# Substitutions in a minibinder against a PadR-like regulator

The target is a transcriptional regulator PadR-like family protein from Bacillota.

Target sequence: MNELILKKYIPMTETTYYTLLALNEPRHGYAIMQFISELTQKRIQMGTGTLYTMLGRLVEDRLIKIVSQDSVKKVYHITEEGNELIKMEIDRLTHQLENGEQIYGK

Starting binder sequence: DELSEPELFDEFFDVLFDFMDDVKEHGVDSEETRRSRRALEEMAEKLKARYEQTGNEMLKEAADFIEEVFRKHQ

Predicted structure:
């Protein structure tokens, strides 16, 4: 894992986190927005501009890739490096939750 | 056969990416970029018209984002 990528993305913003989760399976632009909205029960409703900027950055950093078959519609999918990164963030969040529960009681 | 909202948003992303790719590859003054700029302008009008019909604020946000893109790439 590239140390510059780790520094840039860990700890992860919620918008990045849920975008990477949505791209665990190949999805095109609006489908990503819908998936995030449904998964979070509308708590996160990502704007189109925000998603556009995010997708461009994630492709540039090779955390996702474009996998469209005929180039008419861009379909995105997480890469192996992206999968490594999301798993590291999930682990970080898991430890944070455990520490919080130890102190605040559950 | 009017586009559904999901299809309209998919078209928005396609047209936006095409314009931005043209700017990066061919610059702002190429024939390729002028074509994709017109397509993106037409997309903004479609989004605004659908917003006026439906009140869906995400359509307005997408149209406003296109205007921001144009301001940045004049």
């Amino acid at each position: 894992m590239n140390e510059l990528i780790l520094k840039k993305y860990i700890p992860m913003t919620e918008t990045t986190y849920y975008t990477l989760l949505a791209l665990n399976e190949p999805r095109h632009g609006y489908a990503i927005m819908q998936f995030i909205s449904e998964l979070t029960q509308k708590r996160i409703q990502m704007g189109t501009g925000t998603l556009y900027t995010m997708l461009g950055r994630l492709v540039e950093d090779r955390l996702i890739k474009i996998v469209s078959q005929d180039s008419v519609k861009k379909v995105y999918h997480i890469t192996e490096e992206g999968n490594e990164l999301i798993k590291m963030e999930i682990d970080r969040l898991t430890h944070q939750l455990e520490n919080g529960e130890q102190i605040y009681g559950k | 056969d009017e586009l559904s909202e999901p299809e309209l948003f998919d078209e928005f992303f396609d047209v936006l990416f095409d314009f931005m790719d043209d700017v990066k590859e061919h610059g702002v003054d190429s024939e390729e970029t002028r074509r994709s700029r017109r397509a993106l302008e037409e997309m903004a009008e479609k989004l605004k018209a659908r917003y006026e019909q439906t009140g869906n604020e995400m359509l307005k946000e997408a149209a406003d984002f296109i205007e921001e893109v144009f301001r940045k790439h004049q």

None of these binders has been made or tested, so every structure and binding effect is a prediction.

## 1. Serine in place of Phe13

Phe13, on the binder's first helix, rests against target Gly29, Met33 and Thr48. The predicted consequence of serine here is weakened binding. The variant has no reliable placement on the target, probably because a small polar group cannot fill the space the ring leaves. The parent sequence, meaning the best design so far, keeps Phe13.

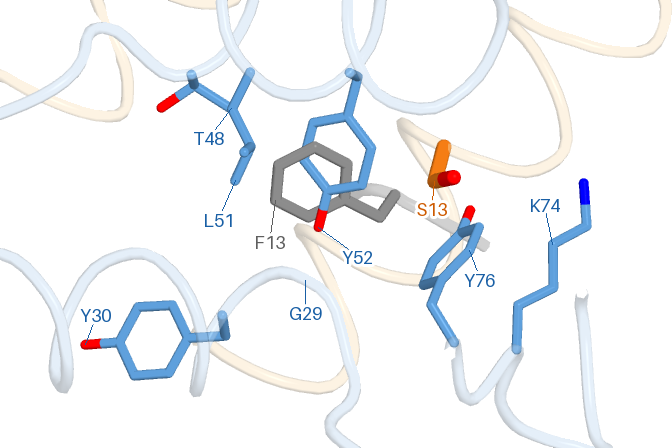
Serine (orange) in place of binder Phe13 (gray), with target residues including Gly29, Thr48 and Tyr52 in blue. Here and below, any dashes link polar atoms that lie close in one sampled model; the text goes by what most predictions agree on, which may be fewer bonds.

## 2. Threonine in place of Asp14

The binder's next residue, Asp14, only grazes target loop residues Val72 and Lys73. Following this substitution, the target is expected to be bound about as well as by the parent sequence. Threonine hydrogen-bonds to the Val72 backbone, perhaps gaining little over the water it displaces. Asp14 stays.

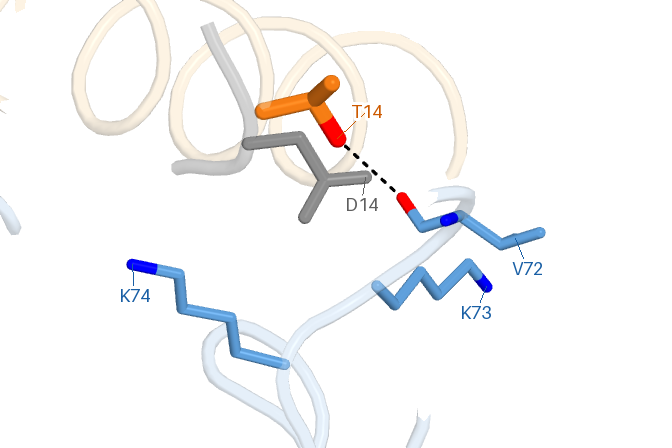
Threonine in place of binder Asp14, beside target Val72, Lys73 and Lys74.

## 3. Asparagine in place of Asp10

On the binder's first helix, Asp10 lies against target His28 and Lys73, forming a hydrogen bond with the former and a salt bridge with the latter. Assuming the binder acquires asparagine, the modelled complex is about as stable as before. The neutral amide keeps the His28 contacts and loses Lys73, suggesting that the salt bridge is dispensable. The parent sequence is unchanged.

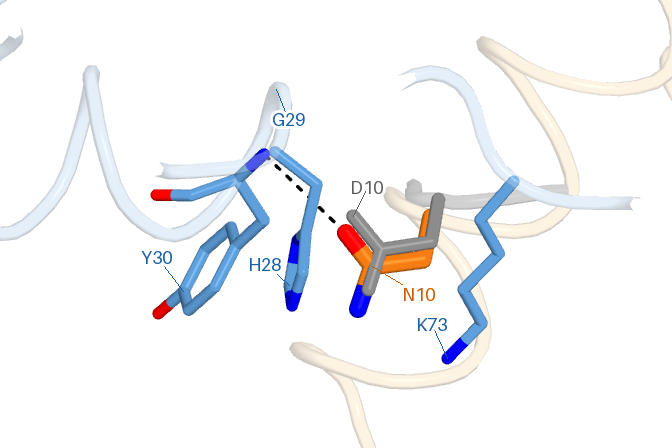
Asparagine in place of binder Asp10, with target His28, Gly29, Tyr30 and Lys73.

## 4. Aspartate in place of Phe65

Phe65, on the binder's third helix, covers target Gly49 and Tyr52. Predicted affinity after this substitution stands roughly level with that of the parent sequence. Aspartate hydrogen-bonds to target Thr48, while binder Glu61 loses its hydrogen bonds to that residue and its contact with target Gly47. The new bond may offset these losses and the missing ring. Phe65 is retained.

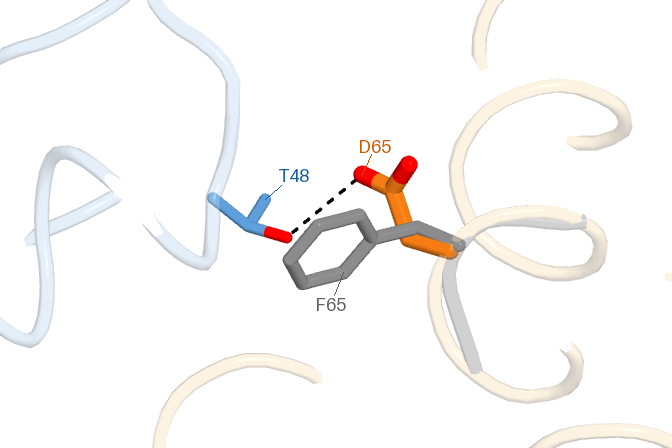
Aspartate in place of binder Phe65 near target Thr48, with the old binder laid onto the new pose.

## 5. Glutamine in place of Asp10

Binder Asp10 pairs with target His28 and Lys73. Introduce glutamine and the prediction is no real shift in binding. The longer amide touches both residues and keeps the His28 hydrogen bond, again implying that the charge matters little. It is not carried forward.

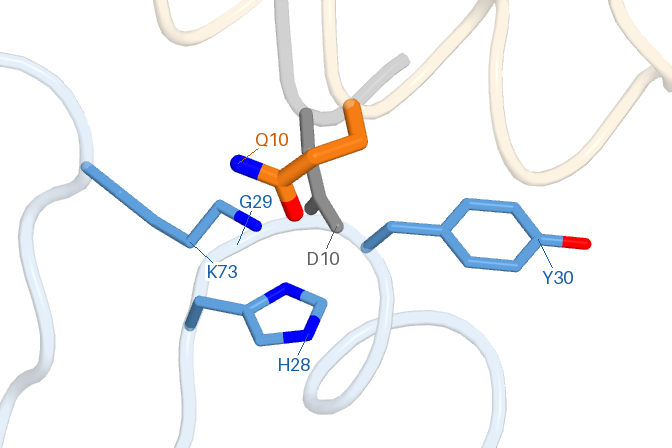
Glutamine in place of binder Asp10, with target His28, Gly29, Tyr30 and Lys73.

## 6. Isoleucine in place of Val69

Val69, on the binder's third helix, makes no lasting contact with the target. With isoleucine, computed binding holds steady. The new residue also has no consistent target partner, so its extra carbon presumably adds nothing to the interface. Valine remains.

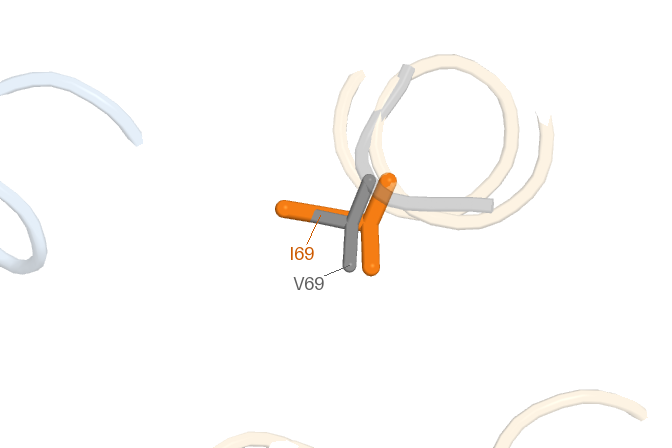
Isoleucine in place of binder Val69, with no target residue near enough to draw.

## 7. Tyrosine in place of Asp10

An aromatic ring replaces the binder carboxylate that bonds to target His28 and Lys73. The predicted consequence is preserved binding. Tyrosine gives up both the hydrogen bond and the salt bridge and leans on target His28 and Tyr30. Ring packing may compensate, or this side chain may simply contribute little. Asp10 stays.

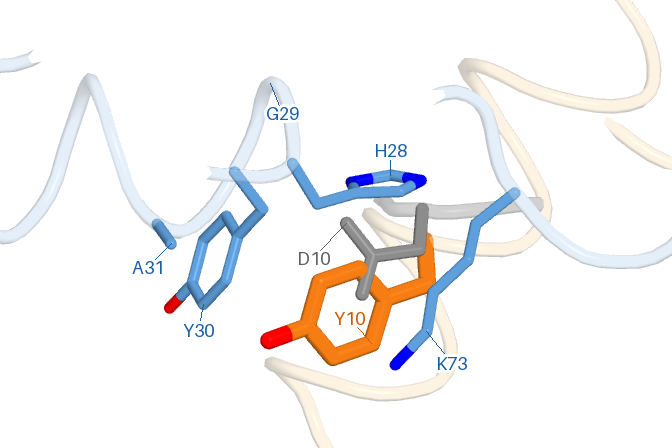
Tyrosine in place of binder Asp10, with target residues including His28, Tyr30 and Lys73.

## 8. Glutamine in place of Asp14

Binder Asp14 sits at the fringe of target Val72 and Lys73. Following the change to glutamine, the target is predicted to be held about as well as by the parent sequence. Glutamine brushes those residues and target Lys74, probably too lightly to matter, and is not adopted.

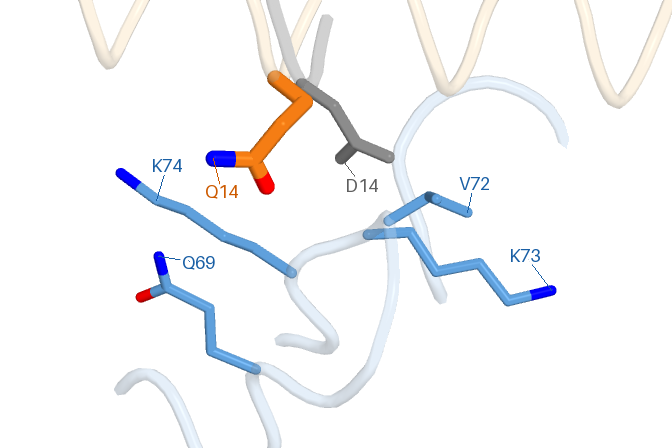
Glutamine in place of binder Asp14, with target Gln69, Val72, Lys73 and Lys74.

## 9. Arginine in place of Asp14

This substitution reverses the charge where the binder skims target Val72 and Lys73. Assuming the binder acquires arginine, the complex is expected to be about as stable as before. Arginine settles against Val72, and the nearby target lysines seem to impose little charge preference here. The parent sequence keeps aspartate.

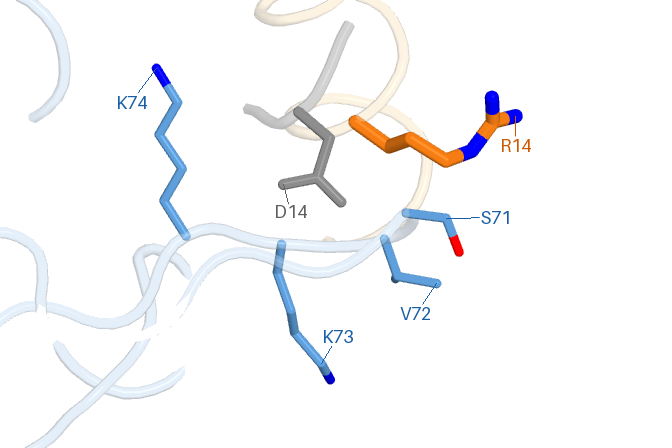
Arginine in place of binder Asp14, with target Ser71, Val72, Lys73 and Lys74.

## 10. Glutamate in place of Asp10

This variant lengthens the binder's acidic side chain facing target His28 and Lys73. Computed affinity stands about level with that of the parent sequence. Glutamate reproduces the packing, hydrogen bond and salt bridge, so the extra reach apparently offers nothing new. Asp10 is kept.

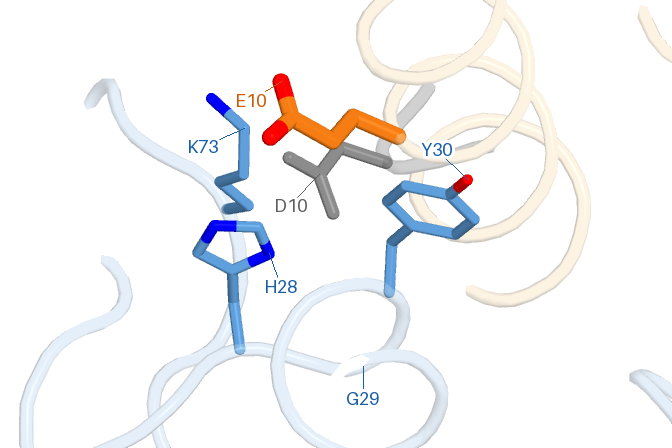
Glutamate in place of binder Asp10, with target His28, Gly29, Tyr30 and Lys73.

## 11. Phenylalanine in place of Asp14

Binder Asp14 has only glancing contact with target Val72 and Lys73. Introduce phenylalanine and what you get is essentially no shift in predicted binding. The ring lies along target Ser71 and Val72, perhaps too exposed for its hydrophobic surface to help. The variant is set aside.

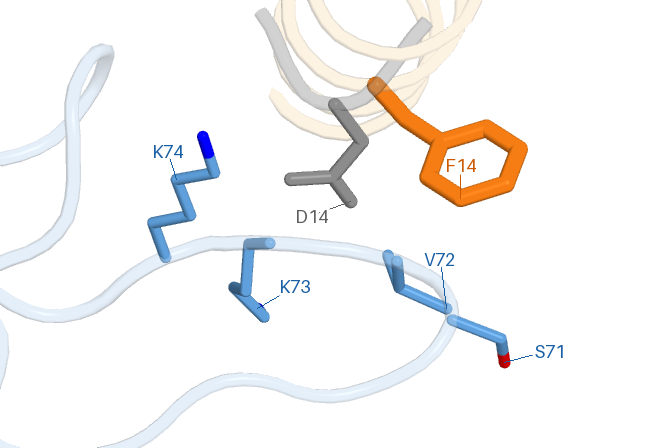
Phenylalanine in place of binder Asp14, with target Ser71, Val72, Lys73 and Lys74.

## 12. Threonine in place of Glu61

Glu61, on the binder's third helix, touches target Gly47 and Thr48, and hydrogen-bonds to the Thr48 side chain and the target backbone at Thr48 and Gly49. With threonine, predicted binding weakens. No dependable bound arrangement emerges, possibly because threonine is too short to reach these partners. Some of these contacts vanish harmlessly in variant 4, however, so their loss may not be the whole explanation. Glu61 stays.

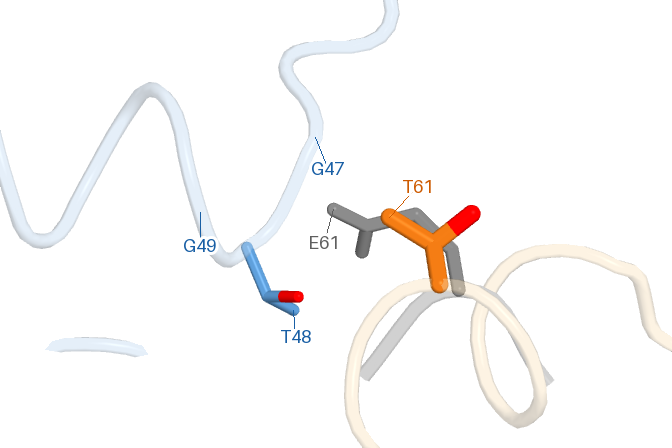
Threonine in place of binder Glu61, with target Gly47, Thr48 and Gly49.

## 13. Tryptophan in place of Leu16

Leu16, on the binder's first helix, sits against target Tyr52. The expected consequence of tryptophan is weakened binding. The binder's position on the target becomes uncertain, plausibly because the rigid double ring crowds a space that fits leucine. The parent sequence retains Leu16.

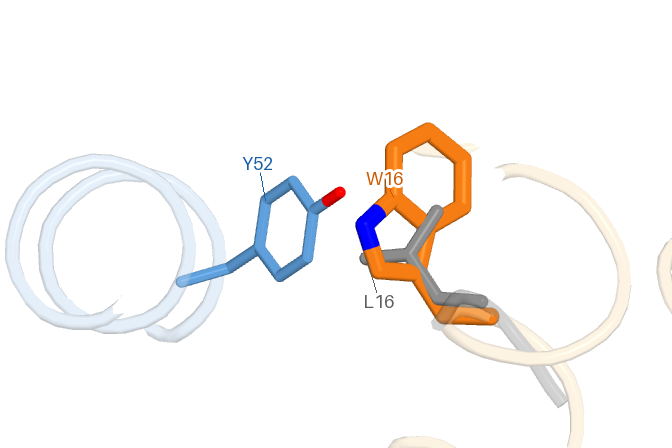
Tryptophan in place of binder Leu16, beside target Tyr52.

## 14. Arginine in place of Met20

One turn along the binder helix, Met20 also contacts target Tyr52. Following this substitution, the target is predicted to be bound far better than by the parent sequence. Arginine reaches target Gly56, packing against it and hydrogen-bonding to its backbone, and forms a salt bridge with target Glu60. Its length and charged tip likely let it use polar partners unavailable to methionine.

Other contacts shift too and may contribute. Binder Asp14 now presses on target Lys73 and Lys74 and bonds to the Lys74 backbone. Binder Asp21 loses its salt bridge to Lys74, and binder Ala62 eases away from target Thr48. This variant becomes the parent sequence.

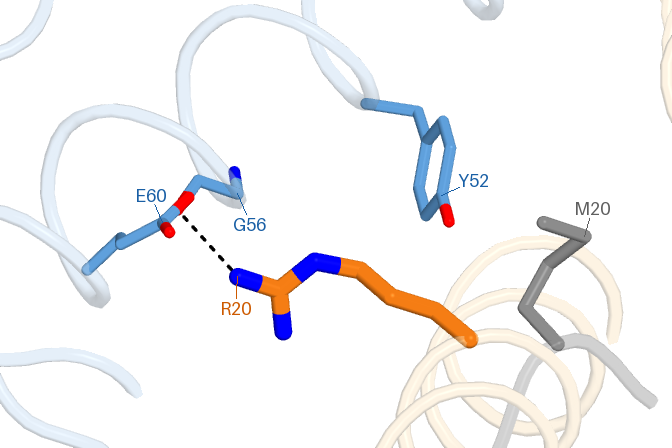
Arginine in place of binder Met20, with target Tyr52, Gly56 and Glu60.

## 15. Serine in place of Ala62

Ala62, on the binder's third helix, now scarcely reaches target Thr48. Assuming the binder acquires serine, the modelled complex is more stable. The added hydroxyl hydrogen-bonds to Thr48, probably securing a loose contact with little extra bulk. Ser62 joins Arg20 in the parent sequence.

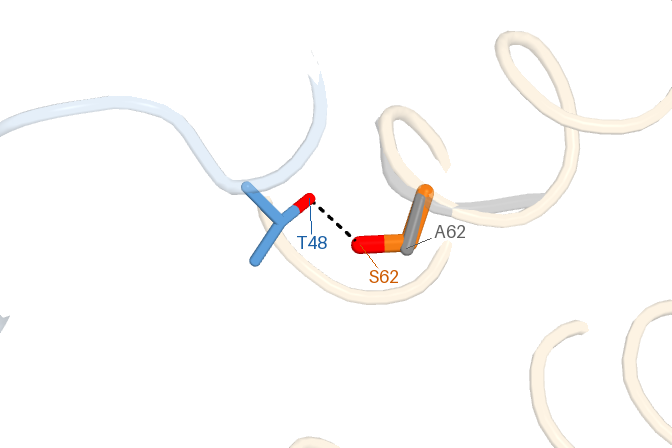
Serine in place of binder Ala62, beside target Thr48.

## 16. Lysine in place of Glu5

Glu5, early in the binder's first helix, has no regular target partner. Predicted affinity after this substitution stands below that of the parent sequence. Lysine has no such partner either, so the contacts do not explain the decline. One possibility is that positive charge is less favorable near a helix's amino terminus. Glu5 is kept.

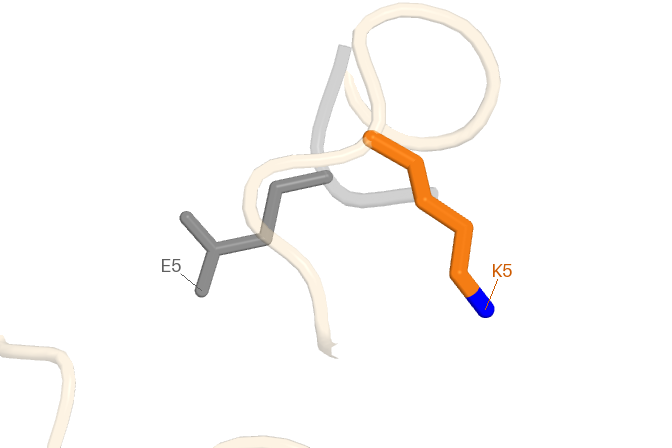
Lysine in place of binder Glu5, with no target residue close enough to show.

## 17. Leucine in place of Phe17

In the current parent sequence, Phe17 on the first helix nestles among target Tyr52, Leu55, Gly56, Ile66, Lys74 and Tyr76. Introduce leucine and you get a decline in computed binding. Leucine still meets Tyr52, Lys74 and Tyr76 but loses the rest, suggesting that it underfills this largely hydrophobic pocket. Phe17 stays.

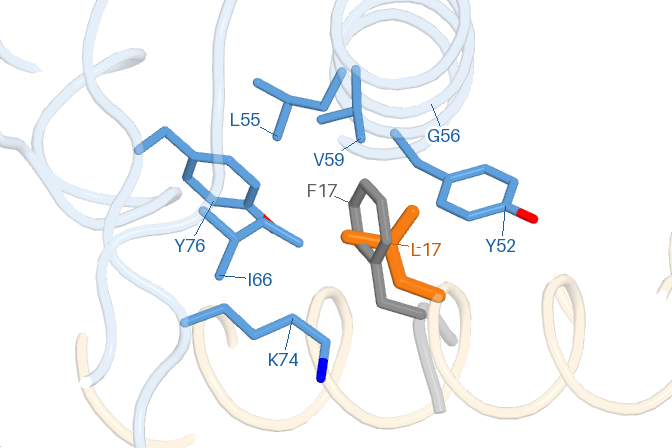
Leucine in place of binder Phe17, with target residues including Tyr52, Leu55, Ile66 and Tyr76.

## 18. Methionine in place of Leu16

Binder Leu16 leans on target Tyr52. With methionine, predicted binding holds steady. The Tyr52 contact survives, probably because a flexible chain of similar size fits where tryptophan does not. The parent sequence keeps leucine.

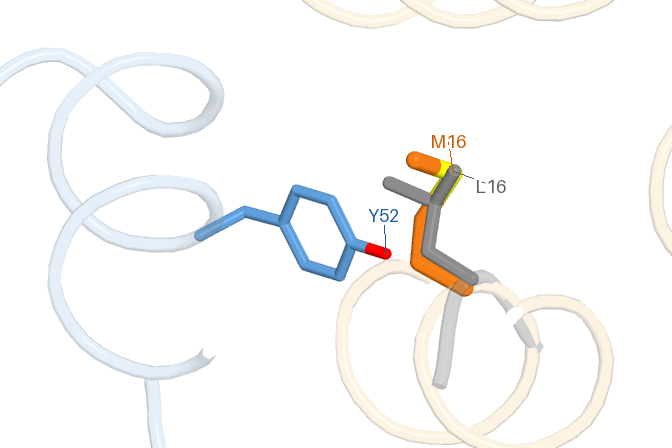
Methionine in place of binder Leu16, beside target Tyr52.

## 19. Aspartate in place of Asn56

Asn56 lies in a binder loop without sustained target contact. The predicted consequence of aspartate is preserved binding. It likewise stays out of the interface, which presumably makes the added charge easy to tolerate. It is not carried forward.

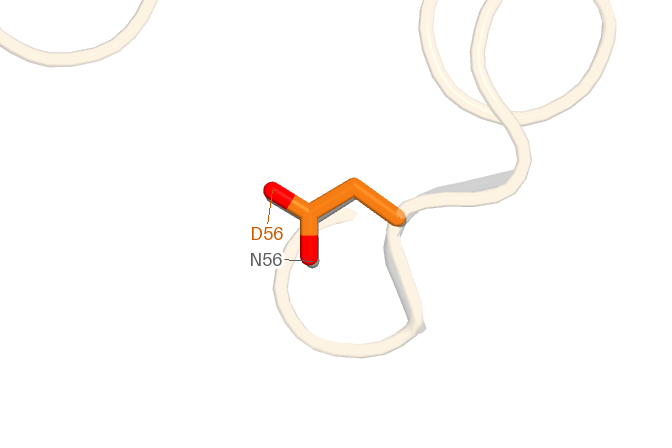
Aspartate in place of binder Asn56, with no target residue near enough to draw.

## What the predictions favor

The best design carries arginine in place of Met20 and serine in place of Ala62. Its interface is modelled with confidence, and it is predicted to bind far better than the starting binder.

Final binder sequence: DELSEPELFDEFFDVLFDFRDDVKEHGVDSEETRRSRRALEEMAEKLKARYEQTGNEMLKESADFIEEVFRKHQ

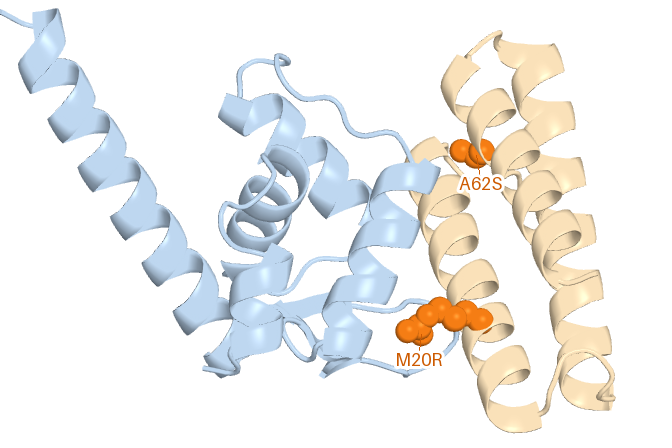
The final complex, with the target pale blue, the binder pale orange and the side chains that differ from the start as orange spheres.

The predictions favor a hydrophobic face on the binder's first helix, with Phe13 covering target Gly29, Met33, Thr48, Leu51 and Tyr52, and Phe17 filling the neighboring pocket. A medium-sized nonpolar residue, leucine or methionine, suits binder position 16 against target Tyr52. Binder Pro6, Phe9, Phe12 and Met58 extend the packing over target Tyr30, Met33 and Thr48, though no variant tests them.

The predicted gains come from polar groups beside this core. The larger comes from a long, positive arginine at binder position 20, reaching target Gly56 and Glu60, and the other from a small hydroxyl at position 62, facing target Thr48. Binder positions 10 and 14 accept varied chemistry without clear benefit, and position 65 tolerates aspartate.

In the binder, the predictions argue against shrinking Phe13 or Phe17, crowding position 16 with tryptophan, or putting lysine at position 5. They also favor glutamate over threonine at position 61 in the starting design, although Glu61 is not among the final design's steady contacts with the target.